Biochemist: The target is the glycine cleavage system H protein from Alphaproteobacteria. Its site for our antibody Fv spans helix, strands and loops.

Target sequence: MSIVRFNDNHQWVRLDGSEAVVGITDYAQTQLGEIVHVDLPQVGKRVEQAREVAAIESVKVANELLAPLSGEVTGVNTALNDDPAKINGDPMGKGWLFKLRLADAKEFDALLDEEAYKRFVNALGTTNL

Starting Fv: VH: EVQLQESGPGLVKPSETLSLTCTVSGDSVTRDSVNWIRQPPGRALEWMGYIYYNGNTNYSLSLRSRITISRDTSKNQYSLRLSSVTAADTAMYYCALRPIFSLKKIYWGQGTTVTVSS VL: DIVLTQSPSSLSASVGDRVTITCRASESLKILGNNYLHWFQQKPGKAPKLLIYLASKLQSGVPSRFSGSGSGTDFTLTISSLQPEDFATYYCQQDWEYKMTFGQGTKLEIK

Predicted starting complex, target first:
Amino acid sequence: MSIVRFNDNHQWVRLDGSEAVVGITDYAQTQLGEIVHVDLPQVGKRVEQAREVAAIESVKVANELLAPLSGEVTGVNTALNDDPAKINGDPMGKGWLFKLRLADAKEFDALLDEEAYKRFVNALGTTNL
Amino acid sequence: EVQLQESGPGLVKPSETLSLTCTVSGDSVTRDSVNWIRQPPGRALEWMGYIYYNGNTNYSLSLRSRITISRDTSKNQYSLRLSSVTAADTAMYYCALRPIFSLKKIYWGQGTTVTVSS
Amino acid sequence: DIVLTQSPSSLSASVGDRVTITCRASESLKILGNNYLHWFQQKPGKAPKLLIYLASKLQSGVPSRFSGSGSGTDFTLTISSLQPEDFATYYCQQDWEYKMTFGQGTKLEIK
Repeated sequence: MSIVRFNDNHQWVRLDGSEAVVGITDYAQTQLGEIVHVDLPQVGKRVEQAREVAAIESVKVANELLAPLSGEVTGVNTALNDDPAKINGDPMGKGWLFKLRLADAKEFDALLDEEAYKRFVNALGTTNL
Repeated sequence: EVQLQESGPGLVKPSETLSLTCTVSGDSVTRDSVNWIRQPPGRALEWMGYIYYNGNTNYSLSLRSRITISRDTSKNQYSLRLSSVTAADTAMYYCALRPIFSLKKIYWGQGTTVTVSS
Repeated sequence: DIVLTQSPSSLSASVGDRVTITCRASESLKILGNNYLHWFQQKPGKAPKLLIYLASKLQSGVPSRFSGSGSGTDFTLTISSLQPEDFATYYCQQDWEYKMTFGQGTKLEIK
């Protein structure tokens, strides 16, 4: 059974054993607008939590994506090279970005569960409106 | 390292077209925009427009009717054309290369002064 | 289009002073916890130099006396102890839709 958790950078992480699948949330893709390109990491790259691992370009802005957890990149979604808009259409499914073999399971345990993430996003809405 | 150099006439007569070239040399950047920014004497920096790496252009609202930014047949050279100039177009003109994914790396030319005078 | 308004337009200060410059955007520049607002320093006759990117991140090679703060529409550049080389004009700049638009500038002069 996989478990999904979130961080305050609007990334979701689905953990199945030691393999984590990472993407951006529906809130994130809505805020970014149409995604036009992603720069995905190379398989085999070792990353530390909060260090640069990927980048995303939308019609509005481009920015670096930080690793949500420490680990080694074990897979990337190459379908996004031809169709990055899958992130907009199905951010938690076909829009996944990359996979990590986790180095430290405690980092995952510190992430937000779905209820906590929903509260976090709701608080942002009252500030921006 | 990327280097940019602006070139063109330093003096342009009113009602004519200002035309400048930005030559880019050094290491290549694959995803960038090339921007034109001007600064009238003693005044603020004014963004004029860009050409994006896919060839699309975007221009400031105030200049949109008079400006064209283009890329030459070689990716290493960019042009600015500003038609129907007046004394208000007298300024230092810069080109700047902005990598899309590297927000902390922006490359500026040294600037070239253009005076609009009869 | 987004308008950036800096305050003050000019100020005089002495070496060693703490200086604060503000920038207000007409719309929020915050997406996903990042604020797309940058600070530049410009000396006469020279191209602008990046100091702070994404509101608060210090550019490599920039002294730590420079710092940025703020979020959404309100941003601040602080120089904690002015040095002689800091007398210049300062600009905030946003890059929404990859446009490089600037505030009107703040001229910092020696008192």

Structural biologist: Every structure and effect on binding here comes from computation rather than measurement. Numbering is sequential along each chain. Antibody residues are labelled heavy or light; the rest are the target's.

Biochemist: What happens with light L32F and light Y98H?

Structural biologist: Light Leu32, in CDR-L1, nestles against His10, Tyr27, Ala28, Gln31 and Leu32. Light Tyr98, in CDR-L3, lies along Lys60, Val61 and Ala62 and hydrogen-bonds to the backbone of Ser58, Val61 and Ala62. The mutant is a far poorer predicted binder. It cannot be placed reliably, and neither edit can be singled out.

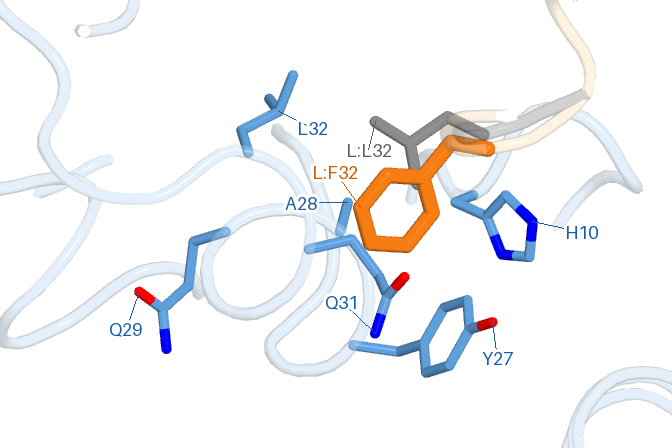
Light L32F near His10 and Tyr27, with the old side chain gray, the new orange and target residues blue. Throughout, dashed lines are the polar contacts of just the one model drawn; the text goes by what most predictions agree on, which may be fewer bonds.

Biochemist: And heavy R31L with light L32P?

Structural biologist: Heavy Arg31, in CDR-H1, touches and hydrogen-bonds to His37, while light Leu32 meets the helix. The pair is computed to be very unfavorable, leaving the binding geometry uncertain. Leucine's side chain cannot hydrogen-bond, and proline may distort CDR-L1.

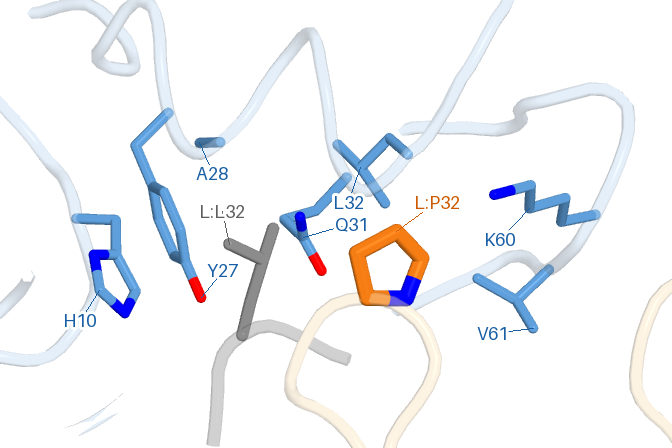
Light L32P overlaid on the earlier pose, near Tyr27 and Ala28.

Biochemist: What about light S28T with light L32Y?

Structural biologist: Light Ser28, in CDR-L1, has no lasting contact, unlike light Leu32 against the helix. This is predicted to be severely damaging. No dependable structure emerges, but I suspect the bulky tyrosine more than the conservative threonine.

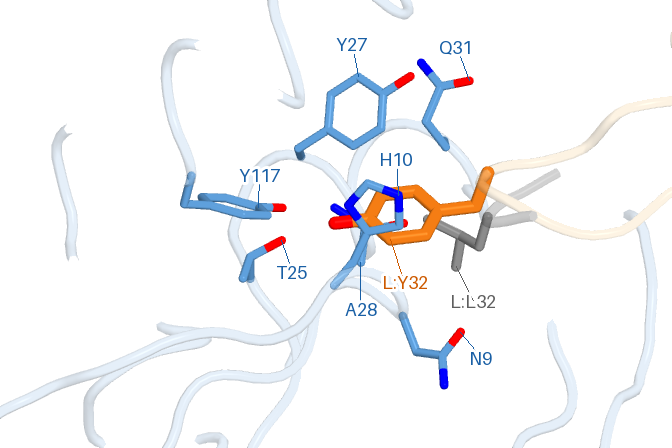
Light L32Y overlaid on the earlier pose, near His10 and Tyr27.

Biochemist: Light L32T with light Y98W?

Structural biologist: These replace the leucine at the helix and the tyrosine bonded to the target's backbone. Predicted binding is much poorer, with no trustworthy placement. Threonine offers less nonpolar surface and tryptophan lacks the hydroxyl; either could matter.

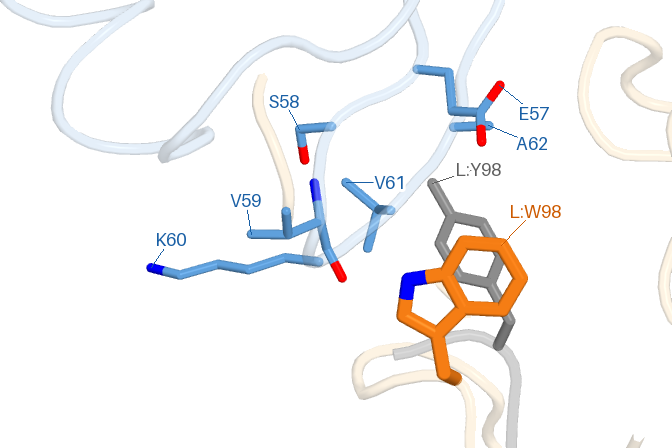
Light Y98W overlaid on the earlier pose, beside Glu57 through Ala62.

Biochemist: How about heavy R31G with light I31W?

Structural biologist: Heavy Arg31 holds His37, and light Ile31, in CDR-L1, contacts Gln31, Leu32 and Val61. The combination is computed to be strongly unfavorable. Its contacts are uncertain, though glycine removes a side chain and tryptophan may fit badly.

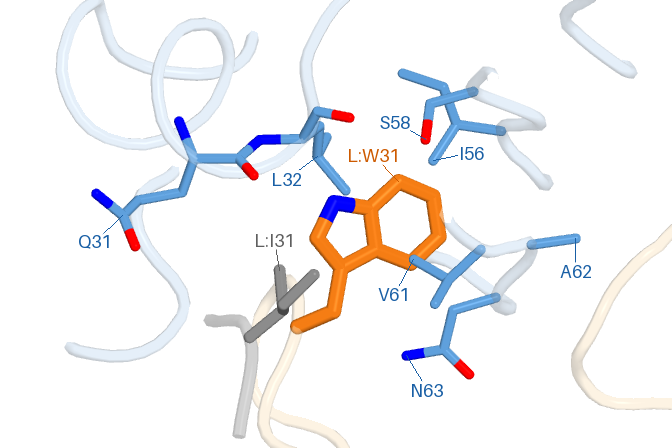
Light I31W overlaid on the earlier pose, near target Leu32 and Val61.

Biochemist: And heavy Y52M with light W96Y?

Structural biologist: Heavy Tyr52, in CDR-H2, hydrogen-bonds to Glu57; light Trp96, in CDR-L3, rests on Val61. This mutant is a better predicted binder and becomes the working design. Heavy Met52 only grazes Glu57, while light Tyr96 leans on Lys60. That hydrogen bond seems dispensable, but either edit could supply the gain.

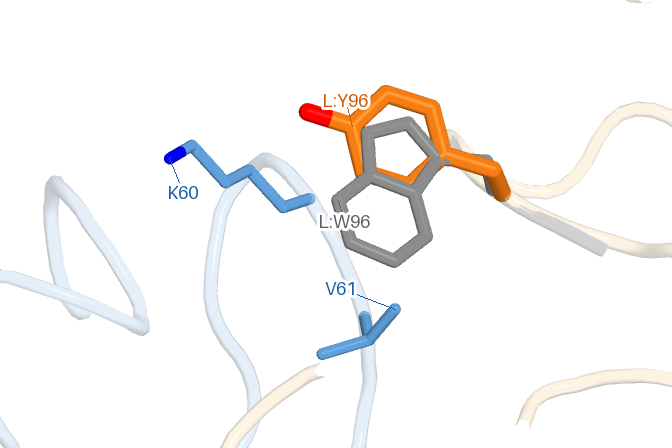
Light W96Y beside Lys60 and Val61.

Biochemist: What do heavy I100L and light D95N do?

Structural biologist: Heavy Ile100, in CDR-H3, contacts Glu57 and Ala62; light Asp95, in CDR-L3, brushes Lys60. The edits are predicted to be tolerated, without benefit, and are not kept. Heavy Leu100 retains Glu57 and light Asn95 has no steady partner, suggesting the lost contacts are minor.

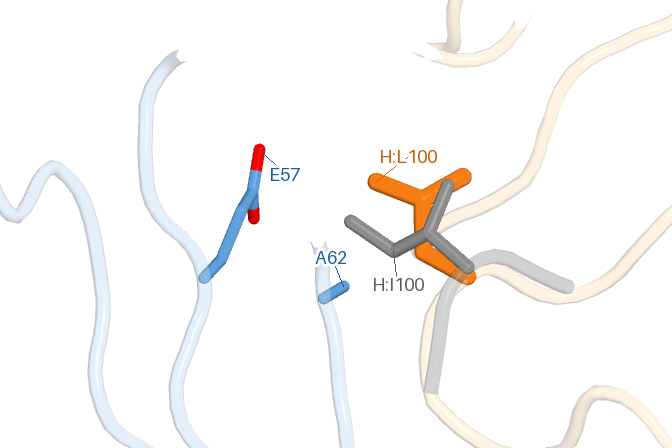
Heavy I100L beside Glu57 and Ala62.

Biochemist: Light Y98M alone?

Structural biologist: Light Tyr98 still bonds to the backbone of Ser58, Val61 and Ala62. Replacing it is predicted to be highly damaging. Methionine touches Glu57, Val61 and Ala62 without those bonds, and heavy Arg31 loses the salt bridge it makes with Glu57 in the working design. Nonpolar contact alone appears insufficient.

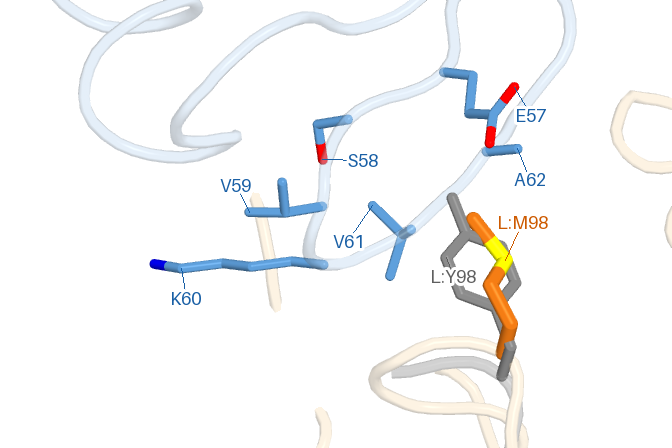
Light Y98M beside Ser58, Val61 and Ala62.

Biochemist: What about heavy M52H?

Structural biologist: Heavy Met52 scarcely reaches Glu57. The edit is computed to be neutral, so methionine stays. Histidine hydrogen-bonds to Glu57, while heavy Arg31 moves its salt bridge from Glu57 to Asp39. A hydrogen bond here apparently brings little net benefit.

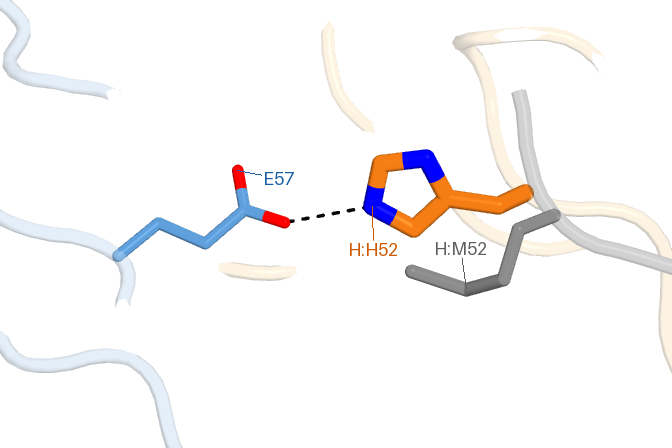
Heavy M52H beside Glu57.

Biochemist: Heavy R31K with light Y36Q?

Structural biologist: Heavy Arg31 engages His37 and Glu57; light Tyr36, in CDR-L1, touches Val61. The result is a poorer predicted binder. Lysine keeps only the His37 hydrogen bond; glutamine retains Val61 and bonds to Asn63. Heavy Phe101 also loses Ile56, and light Ile31 loses Lys60. The added bond may not repay those losses.

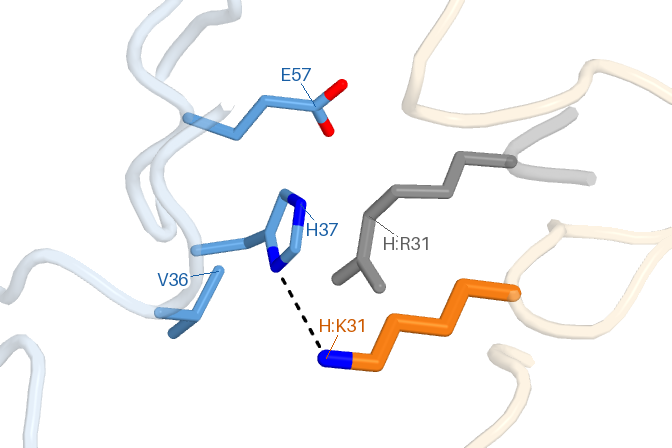
Heavy R31K near His37 and Glu57.

Biochemist: And heavy S33Y with light G33V?

Structural biologist: Neither original residue, in CDR-H1 and CDR-L1 respectively, touches the target consistently. Together the edits are predicted to be advantageous, and both join the working design. Heavy Tyr33 finds no steady partner, light Val33 skims Asp8, Asn9 and His10, and heavy Ile100 loses Ala62. These contacts don't explain the gain.

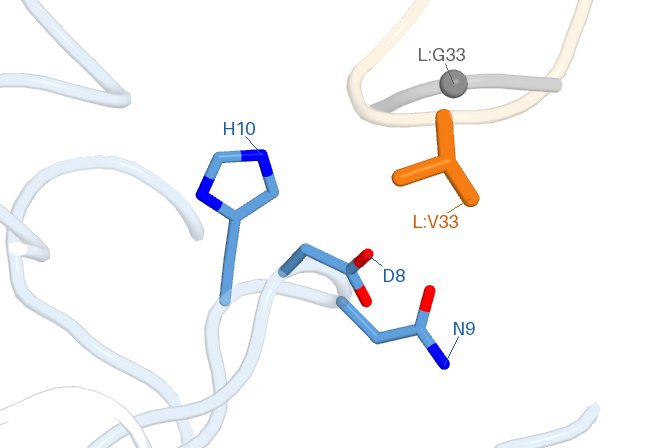
Light G33V near Asp8, Asn9 and His10.

Biochemist: What does heavy D32Q do?

Structural biologist: Heavy Asp32, in CDR-H1, makes no persistent target contact. Predicted binding is essentially unchanged, and aspartate stays. Glutamine makes none either, which probably explains the indifference.

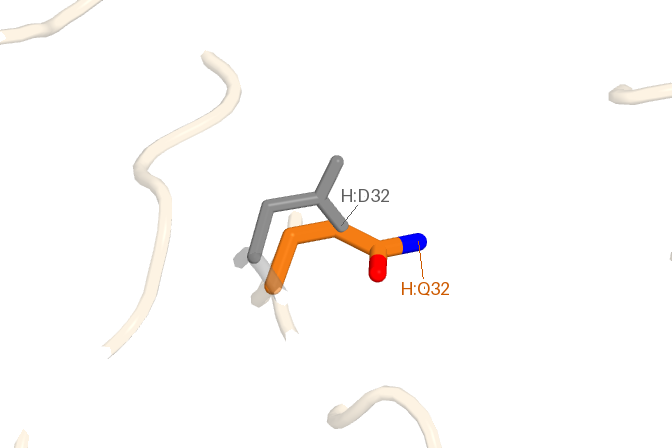
Heavy D32Q, with no target residue close enough to draw.

Biochemist: Light N34L with light E97Q?

Structural biologist: Light Asn34, in CDR-L1, grazes Asn63; light Glu97, in CDR-L3, shares a backbone-to-backbone hydrogen bond with Lys60. The pair is predicted to be tolerated, but adds nothing and is dropped. Both contacts persist, plausibly because one is marginal and the other needs no particular side chain.

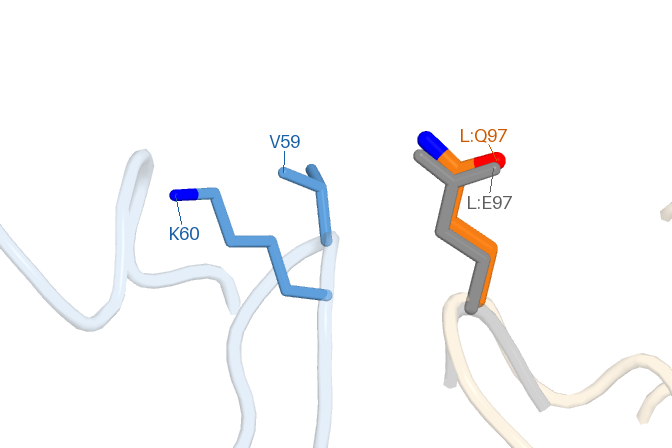
Light E97Q beside Val59 and Lys60.

Biochemist: How does light Y98Q fare?

Structural biologist: Light Tyr98 lies against Lys60 through Ala62, hydrogen-bonding to the target's backbone. The mutant is a much poorer predicted binder. Glutamine keeps only the Ser58 bond. Heavy Tyr33 gains a bond to Glu57, but heavy Arg31 loses its salt bridge and heavy Tyr53 its packing there, and heavy Phe101 loses Ala62. Polarity without the ring seems insufficient too.

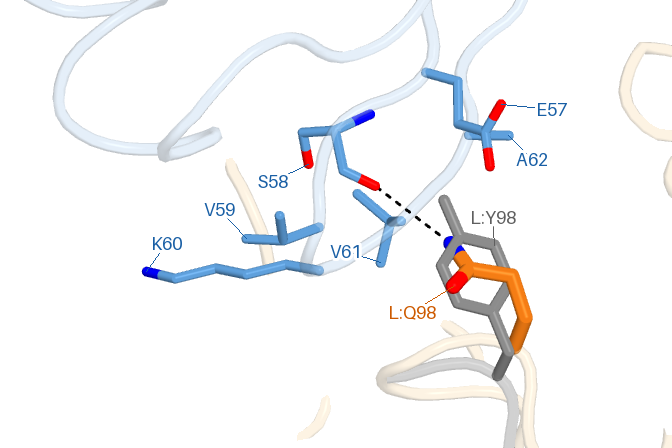
Light Y98Q beside Glu57 through Ala62.

Biochemist: Heavy R31Y with light I31W?

Structural biologist: Heavy Arg31 spans His37 and Glu57; light Ile31 now contacts target Leu32, Lys60 and Val61. This is computed to be very unfavorable. Tyrosine merely rests on His37, tryptophan keeps only Val61, the antibody shifts, and heavy Phe101 loses Ala62. Lost charge, added bulk or both could be responsible.

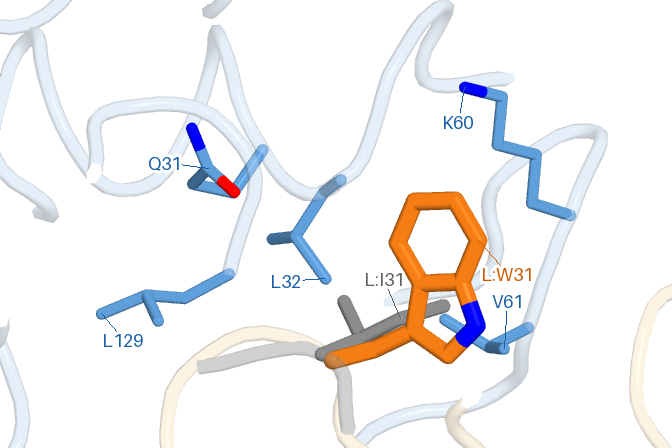
Light I31W near target Leu32, Lys60 and Val61.

Biochemist: What about light L32W with light Y96E?

Structural biologist: Light Leu32 sits against His10 and the helix, and light Tyr96 against Lys60. The pair is predicted to be severely damaging. Tryptophan contacts His10, Ile24, Ala28, Leu32, Asn63 and Leu65, with backbone-mediated hydrogen bonds to Asn9 and Gln31, but leaves Tyr27. Glutamate just brushes Lys60 and Val61, and heavy Phe101 loses Asp39. Broader contact evidently needn't mean a better fit, though the new charge might also hurt.

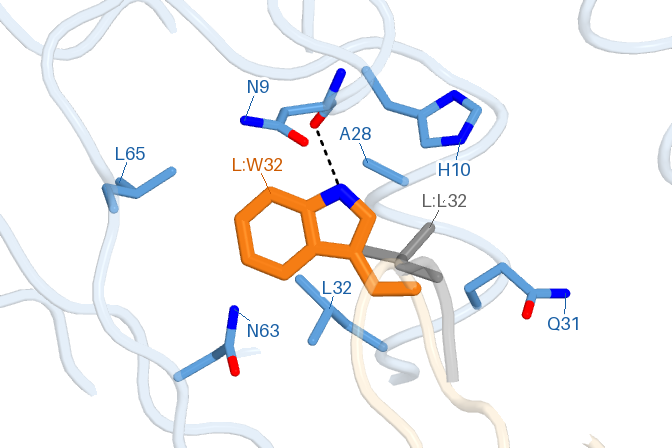
Light W32 replacing leucine (L32W), near His10, Ala28 and Asn63.

Biochemist: And light Y96V?

Structural biologist: Light Tyr96 leans on Lys60. The edit is computed to be favorable and is kept. Valine only skims Lys60 and Val61, while heavy Ile100 regains Ala62. A smaller side chain may let neighboring loops settle against the target.

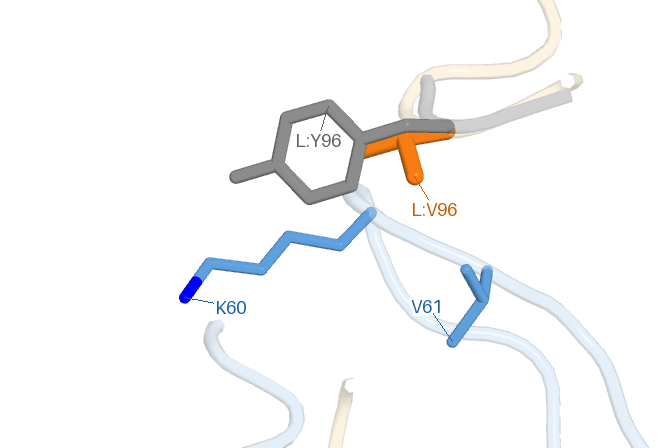
Light Y96V beside Lys60 and Val61.

Biochemist: Which design comes out best?

Structural biologist: This last one, a far better predicted binder than the start, with a confidently modelled interface. It carries heavy S33Y, heavy Y52M, light G33V and light W96V.

Final Fv: VH: EVQLQESGPGLVKPSETLSLTCTVSGDSVTRDYVNWIRQPPGRALEWMGYIMYNGNTNYSLSLRSRITISRDTSKNQYSLRLSSVTAADTAMYYCALRPIFSLKKIYWGQGTTVTVSS VL: DIVLTQSPSSLSASVGDRVTITCRASESLKILVNNYLHWFQQKPGKAPKLLIYLASKLQSGVPSRFSGSGSGTDFTLTISSLQPEDFATYYCQQDVEYKMTFGQGTKLEIK

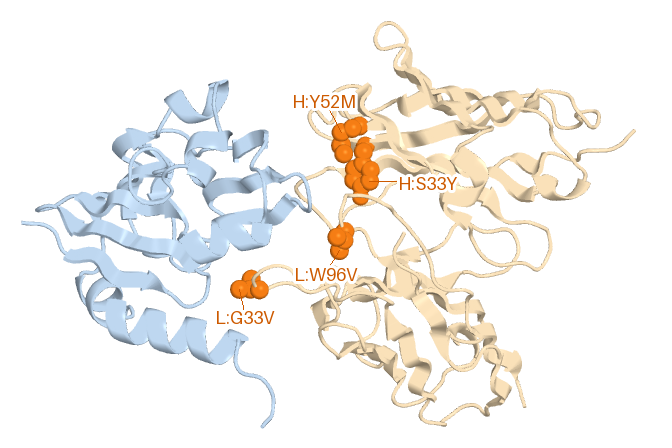
The final complex, target pale blue and binder pale orange, with side chains differing from the start as orange spheres.

Biochemist: So what does this target want from a binder?

Structural biologist: Most clearly, the predictions favor light Tyr98, whose ring and hydroxyl suit the loop and exposed backbone from Ser58 to Ala62. They also favor medium-sized aliphatic side chains, light Ile31 and light Leu32, by the helix, and long, positive heavy Arg31 by His37 and Glu57, although that evidence comes from paired edits.

Heavy Phe101, in CDR-H3, covers the strands at His37, Asp39, Ala55 through Glu57 and Ala62, and heavy Tyr53 bonds to Glu57; neither is edited, so their importance is inferred from contacts. Heavy Ile100, light Tyr36 and the backbone of light Glu97 complete the interface.

Predicted gains come at positions with little contact: valine rather than tyrosine at light 96, and heavy Tyr33 together with light Val33. Avoid large aromatics at light 31 and 32, removing the heavy arginine, or replacing light Tyr98, and don't assume an extra hydrogen bond improves predicted binding.